# Tuning a minibinder against a Paenibacillus DUF2642 protein

The starting design was an 87-residue minibinder whose third strand paired with a strand of the target, a DUF2642 domain-containing protein from Paenibacillus. Its first helix, first strand and a loop covered hydrophobic side chains around that pairing, with salt bridges at the margins. All structures and binding outcomes here were computed, not measured.

Target sequence: MARLADQLTILRQQVDRLSVNVSALQERVNALTPGQGGGGGGGGGIVSFLRARVGTLVTLETPAGTLFGTIIFVGVDFVQLQEADGSIVLIPLRNVLSLV

Starting binder: SPPIKSILELMEKFIRVVNKNEASLKIPSIKFLRLRRKGKKIIVKVNDLEAEIDLSSKNASEEGLRDRVLEVFKKVHGQEVVDEVLQ

Computed backbone of the complex, before any changes:
């Protein structure tokens, strides 16, 4: 039971990651459509850019320093990273200065 | 993991409330929030303040854990912010 529950959790995380990647790919396809404004329309570039990279390992520069992690979720005004040690970091979007 | 999810939701709301009220209340901005599980403890970091929360105590109910996290928020940003988070 505990081993099966762990496997289900891992599988769920993989499904969630794939679902986010599909959504990010859909956004990229939509951005290639002529009716879409260049650079992402009314949403602001950083949010769209981060959402396109959900599920990937990124380096974020913030005023408090450099953070390394996998983007898990991008909310309205924050981004959620999971670091290598399993820590979850929530960063206000206005504090994301750049990403690599 | 229901307690962790609840704490993350609280942290997300906390960011929103602080961002909304930062200028008017002249409170510190949030640089980032970090949540780490270390065995039977959860470590919550709000900017430079770090707190350990023990999951093994009788105060480890979901409500008790949320209260402990809210006390950390209060120390950094004050009761007025905490009150709005609880709305």
């Amino acid at each position: 039971m505990a081993r099966l529950a762990d496997q289900l959790t891992i599988l769920r995380q993989q499904v969630d990651r794939l679902s986010v990647n599909v959504s990010a790919l859909q956004e990229r396809v939509n951005a290639l459509t002529p009716g879409q404004g260049g650079g992402g329309g009314g949403g602001g570039g950083i949010v769209s850019f981060l959402r396109a990279r959900v599920g990937t390992l990124v380096t974020l520069e913030t005023p408090a320093g450099t953070l390394f992690g996998t983007i898990i979720f991008v909310g309205v005004d924050f981004v959620q990273l999971q670091e290598a040690d399993g820590s979850i970091v929530l960063i206000p979007l206005r504090n994301v200065l750049s990403l690599v | 993991s229901p307690p962790i999810k609840s704490i993350l939701e609280l942290m997300e709301k906390f960011i929103r409330v602080v961002n909304k009220n930062e200028a008017s209340l002249k409170i510190p901005s949030i640089k980032f929030l970090r949540l780490r599980r270390k065995g039977k403890k959860i470590i919550v970091k709000v900017n430079d303040l770090e707190a350990e929360i023990d999951l093994s105590s009788k105060n480890a109910s979901e409500e008790g854990l949320r209260d402990r996290v809210l006390e950390v928020f209060k120390k950094v940003h004050g009761q007025e912010v905490v009150d709005e988070v609880l709305q």

Mutations are always in the binder, and each variant was built on and compared with the current lead, initially the starting design.

## Leucine 8 to methionine, glutamate 12 to arginine, arginine 34 to phenylalanine

In the first helix, Leu8 packed on target Ile88, and Glu12 on Phe78 and Leu90. On the third strand, Arg34 formed a salt bridge with target Glu83 and lay against Ser87 and Val89. Predicted binding after these mutations was far weaker, with no reliable pose. Phenylalanine cannot form that salt bridge, which may have contributed.

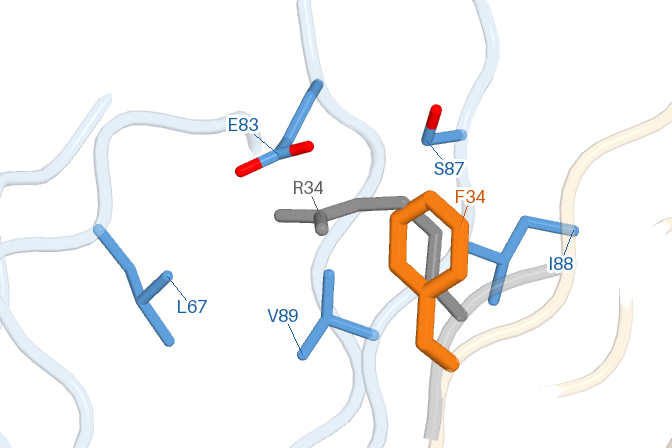
Arginine 34 to phenylalanine near target Glu83, Ser87 and Val89, with the old side chain gray, the new one orange and target residues blue. These views use one predicted model apiece and draw its polar contacts as dashes; only those that persist from model to model count as bonds in the text.

## Leucine 33 to valine, leucine 35 to glutamate

These third-strand residues made backbone hydrogen bonds to target Leu90 and Ile88, respectively. In this variant, modelled recognition of the target was much poorer. The backbone bonds survived, though binder Phe32 lost target Ile91. A carboxylate in such hydrophobic surroundings was plausibly costly to shield from water.

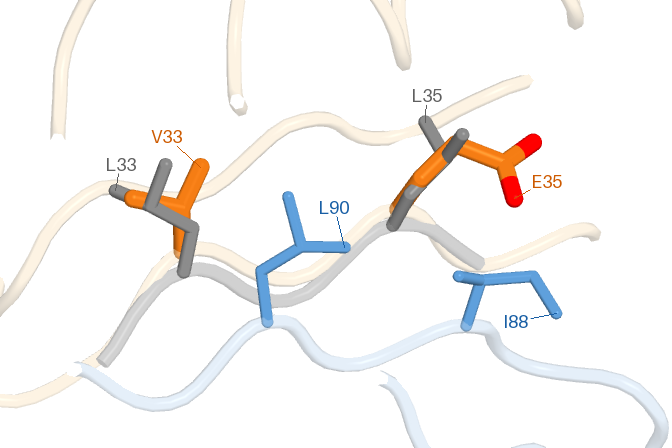
Leucine 33 to valine and leucine 35 to glutamate beside target Ile88 and Leu90.

## Asparagine 19 to leucine, glutamate 22 to asparagine, leucine 35 to phenylalanine

Asn19 and Glu22, on the first and second strands, held target Arg94 by a hydrogen bond and a salt bridge, while Leu35 paired with Ile88. Our model estimated that these mutations sharply diminished binding. Leu19 rested on target Asp77 and Arg94, Asn22 only grazed Arg94, and Phe35 added packing on Ile88. Leaving the arginine without those polar partners probably hurt in this pose.

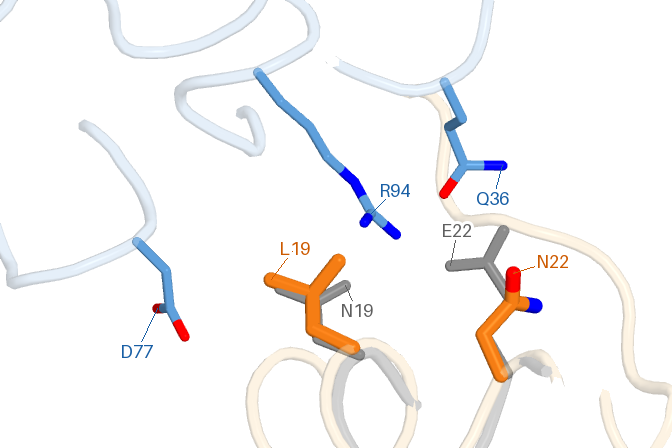
Asparagine 19 to leucine and glutamate 22 to asparagine near target Asp77 and Arg94.

## Methionine 11 to leucine, glutamate 12 to asparagine

Met11, in the first helix, brushed target Leu90, and Glu12 packed on Phe78 and Leu90. The prediction for this pair: greatly weakened binding. Leu11 stayed marginal, while Asn12 kept Phe78 and hydrogen-bonded to target Gln80. Binder Ile30 lost target Pro92, and the binder's salt bridges shifted, so no single cause stood out.

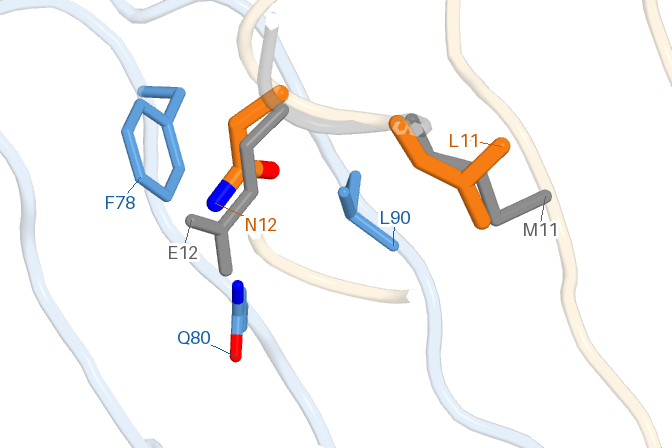
Methionine 11 to leucine and glutamate 12 to asparagine near target Phe78, Gln80 and Leu90.

## Leucine 8 to asparagine, leucine 35 to tryptophan

Both leucines met target Ile88, Leu8 by packing and Leu35 through its backbone. With these mutations, the binder was expected to bind about as before, and the lead stayed. Asn8 hardly reached the target, but Trp35 packed on Ile88 and binder Met11 on Leu90, perhaps compensating.

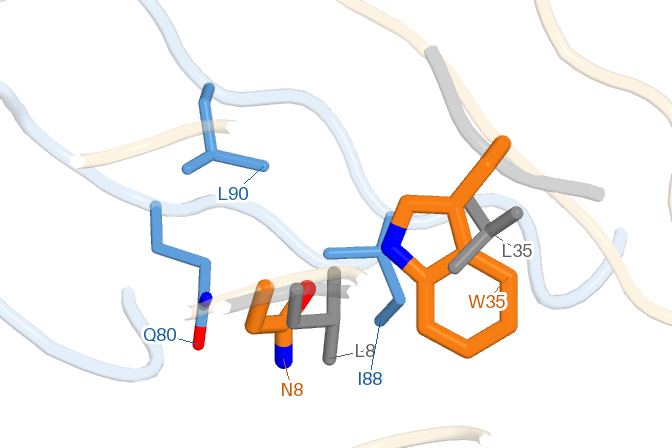
Leucine 8 to asparagine and leucine 35 to tryptophan near target Gln80, Ile88 and Leu90.

## Leucine 33 to valine, leucine 35 to isoleucine

These leucines provided the backbone pairing with target Leu90 and Ile88. Computed binding after the mutations was stronger, and this became the current lead. The pairing held, and binder Val33 and Leu8 now packed on Leu90, although binder Phe32 lost target Ile91 and binder Arg36 lost its salt bridge to Asp85.

Both new residues are beta-branched, which generally suits strands. The earlier Glu35 variant also carried Val33, so that comparison isolated position 35: the predictions much preferred isoleucine to glutamate.

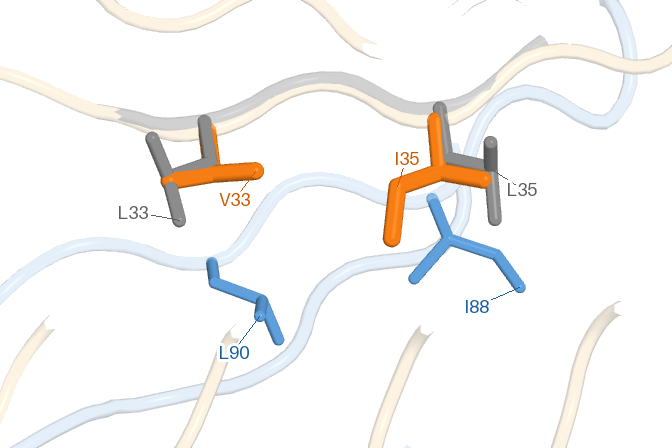
Leucine 33 to valine and leucine 35 to isoleucine beside target Ile88 and Leu90.

## Leucine 8 to methionine, lysine 13 to proline, glutamate 63 to alanine

Leu8 now packed on target Ile88 and Leu90. Lys13, in a loop, and Glu63, in the second helix, had no stable target contact. In this variant, predicted recognition was better, and all three mutations were carried forward into a new lead.

The pose shifted. Met8 reached target Ile72 and Ile88, binder Ile7 and Met11 joined it on Ile88, and Met11 also covered Leu90. This broader hydrophobic contact may have outweighed losing the salt bridge from binder Glu22 to Arg94. Pro13 and Ala63 stayed off the target but could have influenced the fold, so methionine alone cannot take the credit.

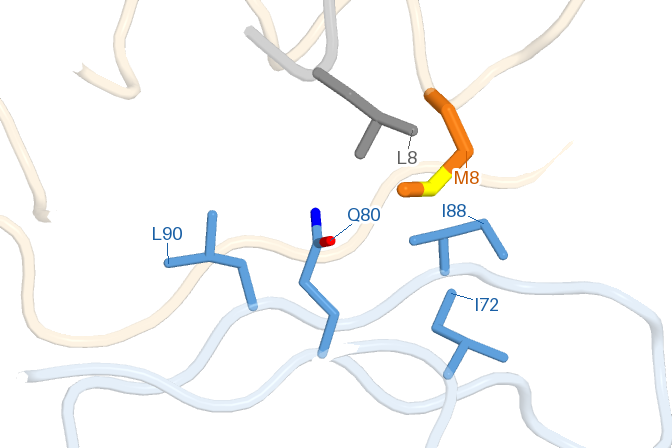
Leucine 8 to methionine near target Ile72, Ile88 and Leu90.

## Isoleucine 15 to methionine, serine 24 to asparagine, phenylalanine 32 to tyrosine

Ile15, on the first strand, packed on target Phe78 and Leu90, while Ser24, on the second, skimmed Val76, Asp77 and Phe78. Loop residue Phe32 sat against target Ala64, Leu67, Val89 and Ile91. The model estimated a large drop in binding. Met15 kept its partners, Asn24 lost touch, and Tyr32 retained only Ala64 and Val89. The pose also moved, costing helix packing. A hydroxyl may fit poorly in that hydrophobic patch.

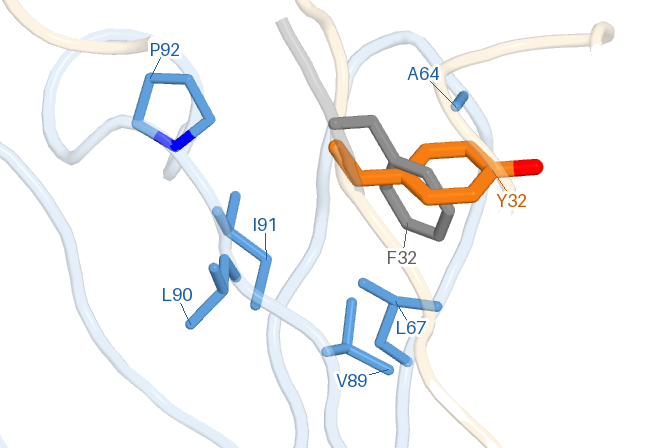
Phenylalanine 32 to tyrosine among target Ala64, Leu67, Val89 and Ile91.

## Aspartate 67 to lysine, phenylalanine 73 to isoleucine

Neither of these second-helix residues had a lasting target contact. The computed result: binding left essentially as it was, with no change of lead. The replacements also stayed clear of the target, which probably explains the tolerance.

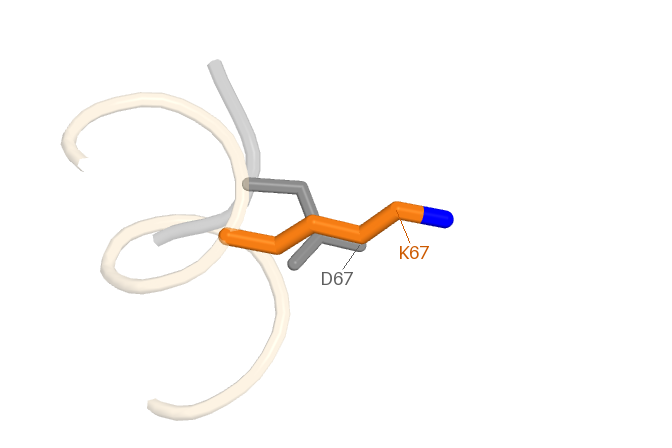
Aspartate 67 to lysine, with no target residue close enough to draw.

## Phenylalanine 32 to methionine, aspartate 67 to lysine

Phe32 occupied the target's Ala64, Leu67, Val89 and Ile91 patch, while binder Asp67 lay away from the interface. With these mutations, the binder was predicted to bind far less avidly. Met32 kept only Leu67 and Val89, and binder Ile30 lost target Pro92. Since Lys67 had just been tolerated, the loss of the ring was the likelier cause.

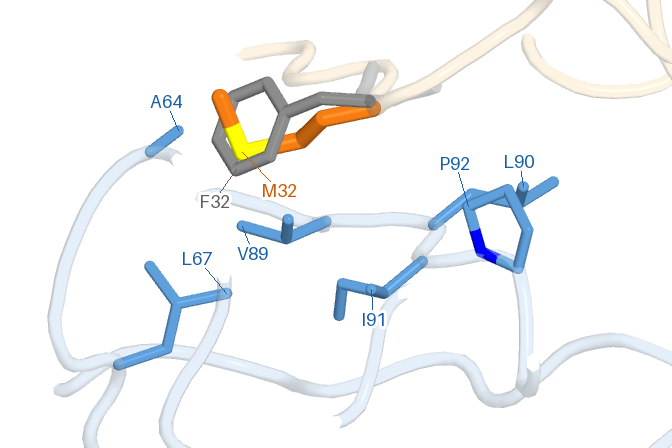
Phenylalanine 32 to methionine among target Ala64, Leu67, Val89 and Ile91.

## Valine 17 to alanine, lysine 20 to glutamate

Val17, on the first strand, had no regular target contact, and loop residue Lys20 just brushed target Phe73. Modelled binding after these mutations was much weaker. Neither replacement engaged the target, yet binder Met11 lost Ile88 and Leu90, and binder Ile15 lost Phe78. The effect looked indirect, possibly through a less well supported strand.

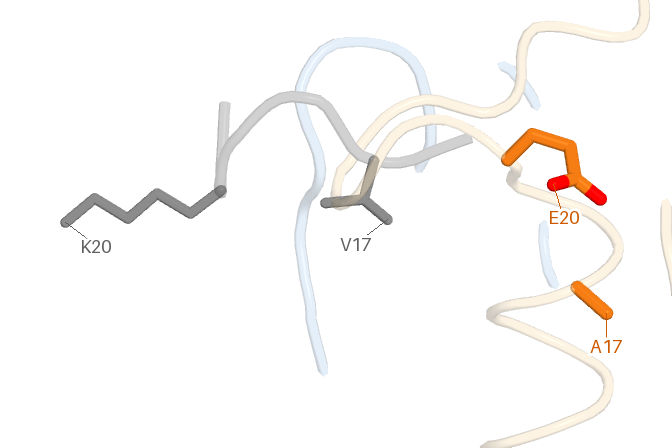
Valine 17 to alanine and lysine 20 to glutamate, with no target residue close enough to draw.

## Methionine 8 to tyrosine, lysine 31 to aspartate, phenylalanine 32 to tyrosine

Met8 packed on target Ile72 and Ile88. In the loop, Lys31 made a backbone hydrogen bond to target Asn95, and Phe32 filled its hydrophobic patch. Predicted recognition in this variant was far poorer. Asp31 kept the bond and added a salt bridge to target Arg94, but Tyr8 lost contact and Tyr32 again missed Leu67 and Ile91. The charge pair apparently could not repay the lost packing.

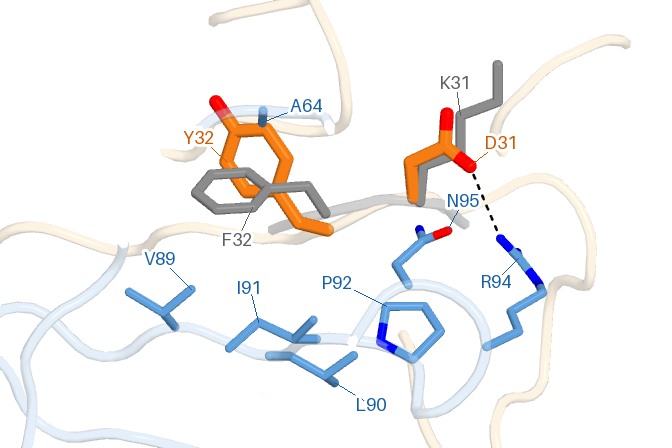
Lysine 31 to aspartate and phenylalanine 32 to tyrosine near target Ala64, Val89, Arg94 and Asn95.

## Asparagine 21 to phenylalanine, glutamate 22 to threonine, lysine 31 to histidine

Loop residues Asn21 and Lys31 made backbone hydrogen bonds to target Arg51 and Asn95, respectively, and Glu22 grazed Val76. Our model estimated that these mutations greatly diminished binding. Phe21 lost contact, Thr22 only skimmed target Phe78 and Leu90, and His31 kept Asn95 while adding Ala64. The pose shifted and the first helix lost packing on Ile72 and Ile88, which likely mattered more than that addition.

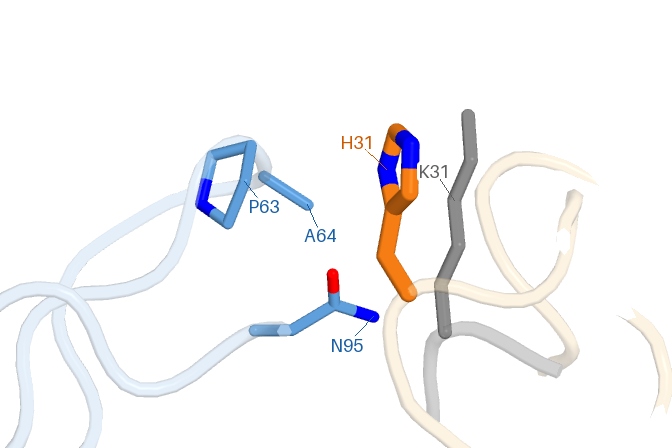
Lysine 31 to histidine near target Pro63, Ala64 and Asn95.

## Alanine 23 to histidine, phenylalanine 32 to methionine

Ala23, on the second strand, packed on target Phe73 and Phe78 and paired its backbone with Val76, while Phe32 held its usual patch. The prediction for this pair: weakened binding. His23 lost all those contacts, Met32 missed Ile91, and a shifted pose again cost helix packing. Histidine was perhaps too large for the alanine's place, though both mutations could have contributed.

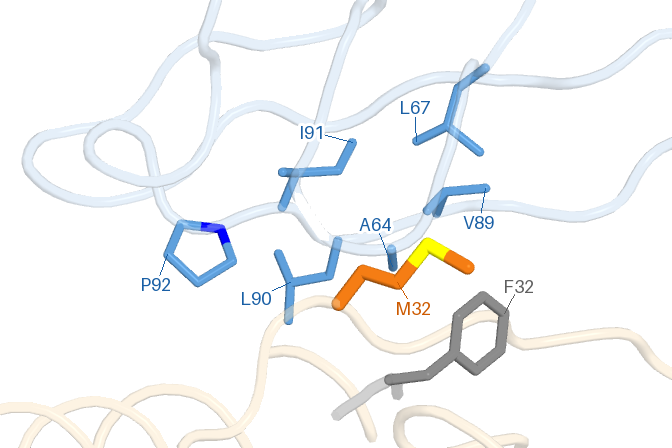
Phenylalanine 32 to methionine among target Ala64, Leu67, Val89 and Ile91.

## Serine 24 to methionine, valine 33 to alanine, arginine 34 to glutamate

Ser24 lightly touched target Val76, Asp77 and Phe78, Val33 paired with Leu90, and Arg34 formed the salt bridge with Glu83. With these mutations, the binder was expected to bind far less avidly. No dependable pose emerged, but Glu34 could repel target Glu83, and alanine favors strands less than valine does.

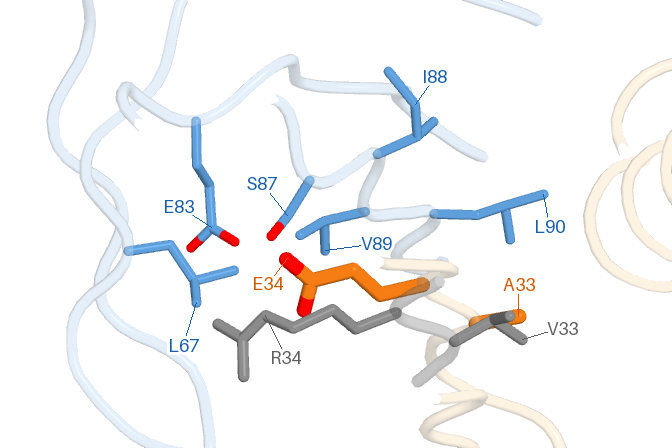
Valine 33 to alanine and arginine 34 to glutamate, laid onto the lead's pose near target Glu83, Val89 and Leu90.

## Methionine 11 to phenylalanine, proline 28 to isoleucine, serine 29 to glutamine

Met11 packed on target Ile88 and Leu90. In the loop, Pro28 made a backbone hydrogen bond to target Arg94, which Ser29 also brushed. Predicted binding after these mutations was far weaker. Without a trustworthy pose, crowding by Phe11 and a looser loop were only guesses.

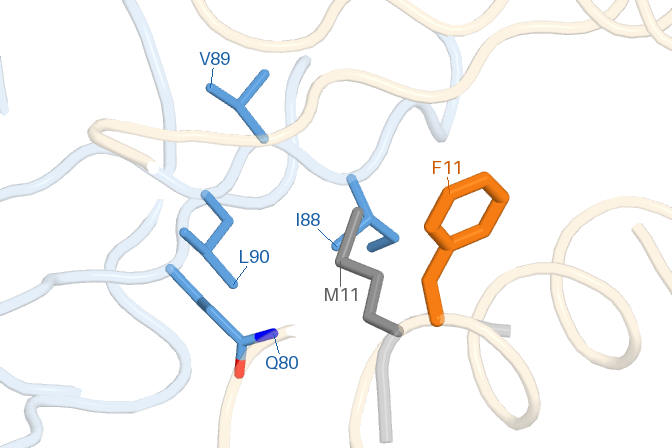
Methionine 11 to phenylalanine, laid onto the lead's pose near target Ile88 and Leu90.

## The final design and what the target wants

The best design combined leucine 8 to methionine, lysine 13 to proline, leucine 33 to valine, leucine 35 to isoleucine and glutamate 63 to alanine. Its interface was confidently modelled, and its predicted binding was far better than the starting design's.

Final binder: SPPIKSIMELMEPFIRVVNKNEASLKIPSIKFVRIRRKGKKIIVKVNDLEAEIDLSSKNASEAGLRDRVLEVFKKVHGQEVVDEVLQ

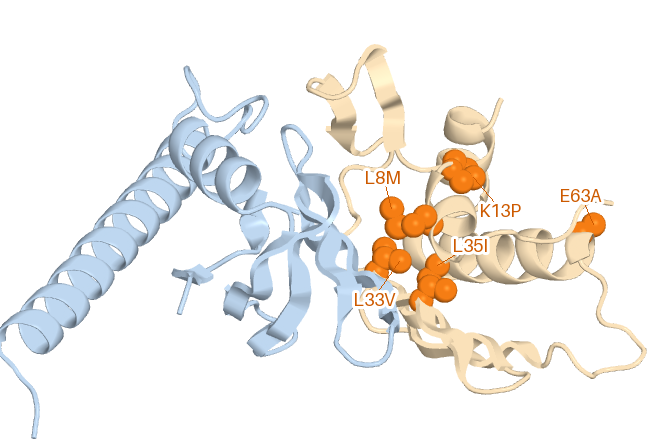
The final complex, with the target pale blue, the binder pale orange and side chains that differ from the start as orange spheres.

The predictions favored backbone pairing with target Ile88 and Leu90, best served by valine at binder position 33 and isoleucine at 35. Around that pairing they favored hydrophobic cover, with binder Ile7, Met8, Met11, Ile15 and Leu25 spread over target Ile72, Phe78, Ile88, Leu90 and Pro92.

They also favored keeping binder Phe32 against target Ala64, Leu67, Val89 and Ile91, binder Arg34 opposite Glu83, and a small residue at 23 beside Phe73 and Phe78, although these positions were only changed alongside others. The binder's loops secured target Arg51, Arg94 and Asn95 through backbone hydrogen bonds.

On these predictions, the things to avoid are glutamate at binder position 35, tyrosine or methionine at 32, removing the positive charge at 34, and trading hydrophobic packing for an extra peripheral salt bridge.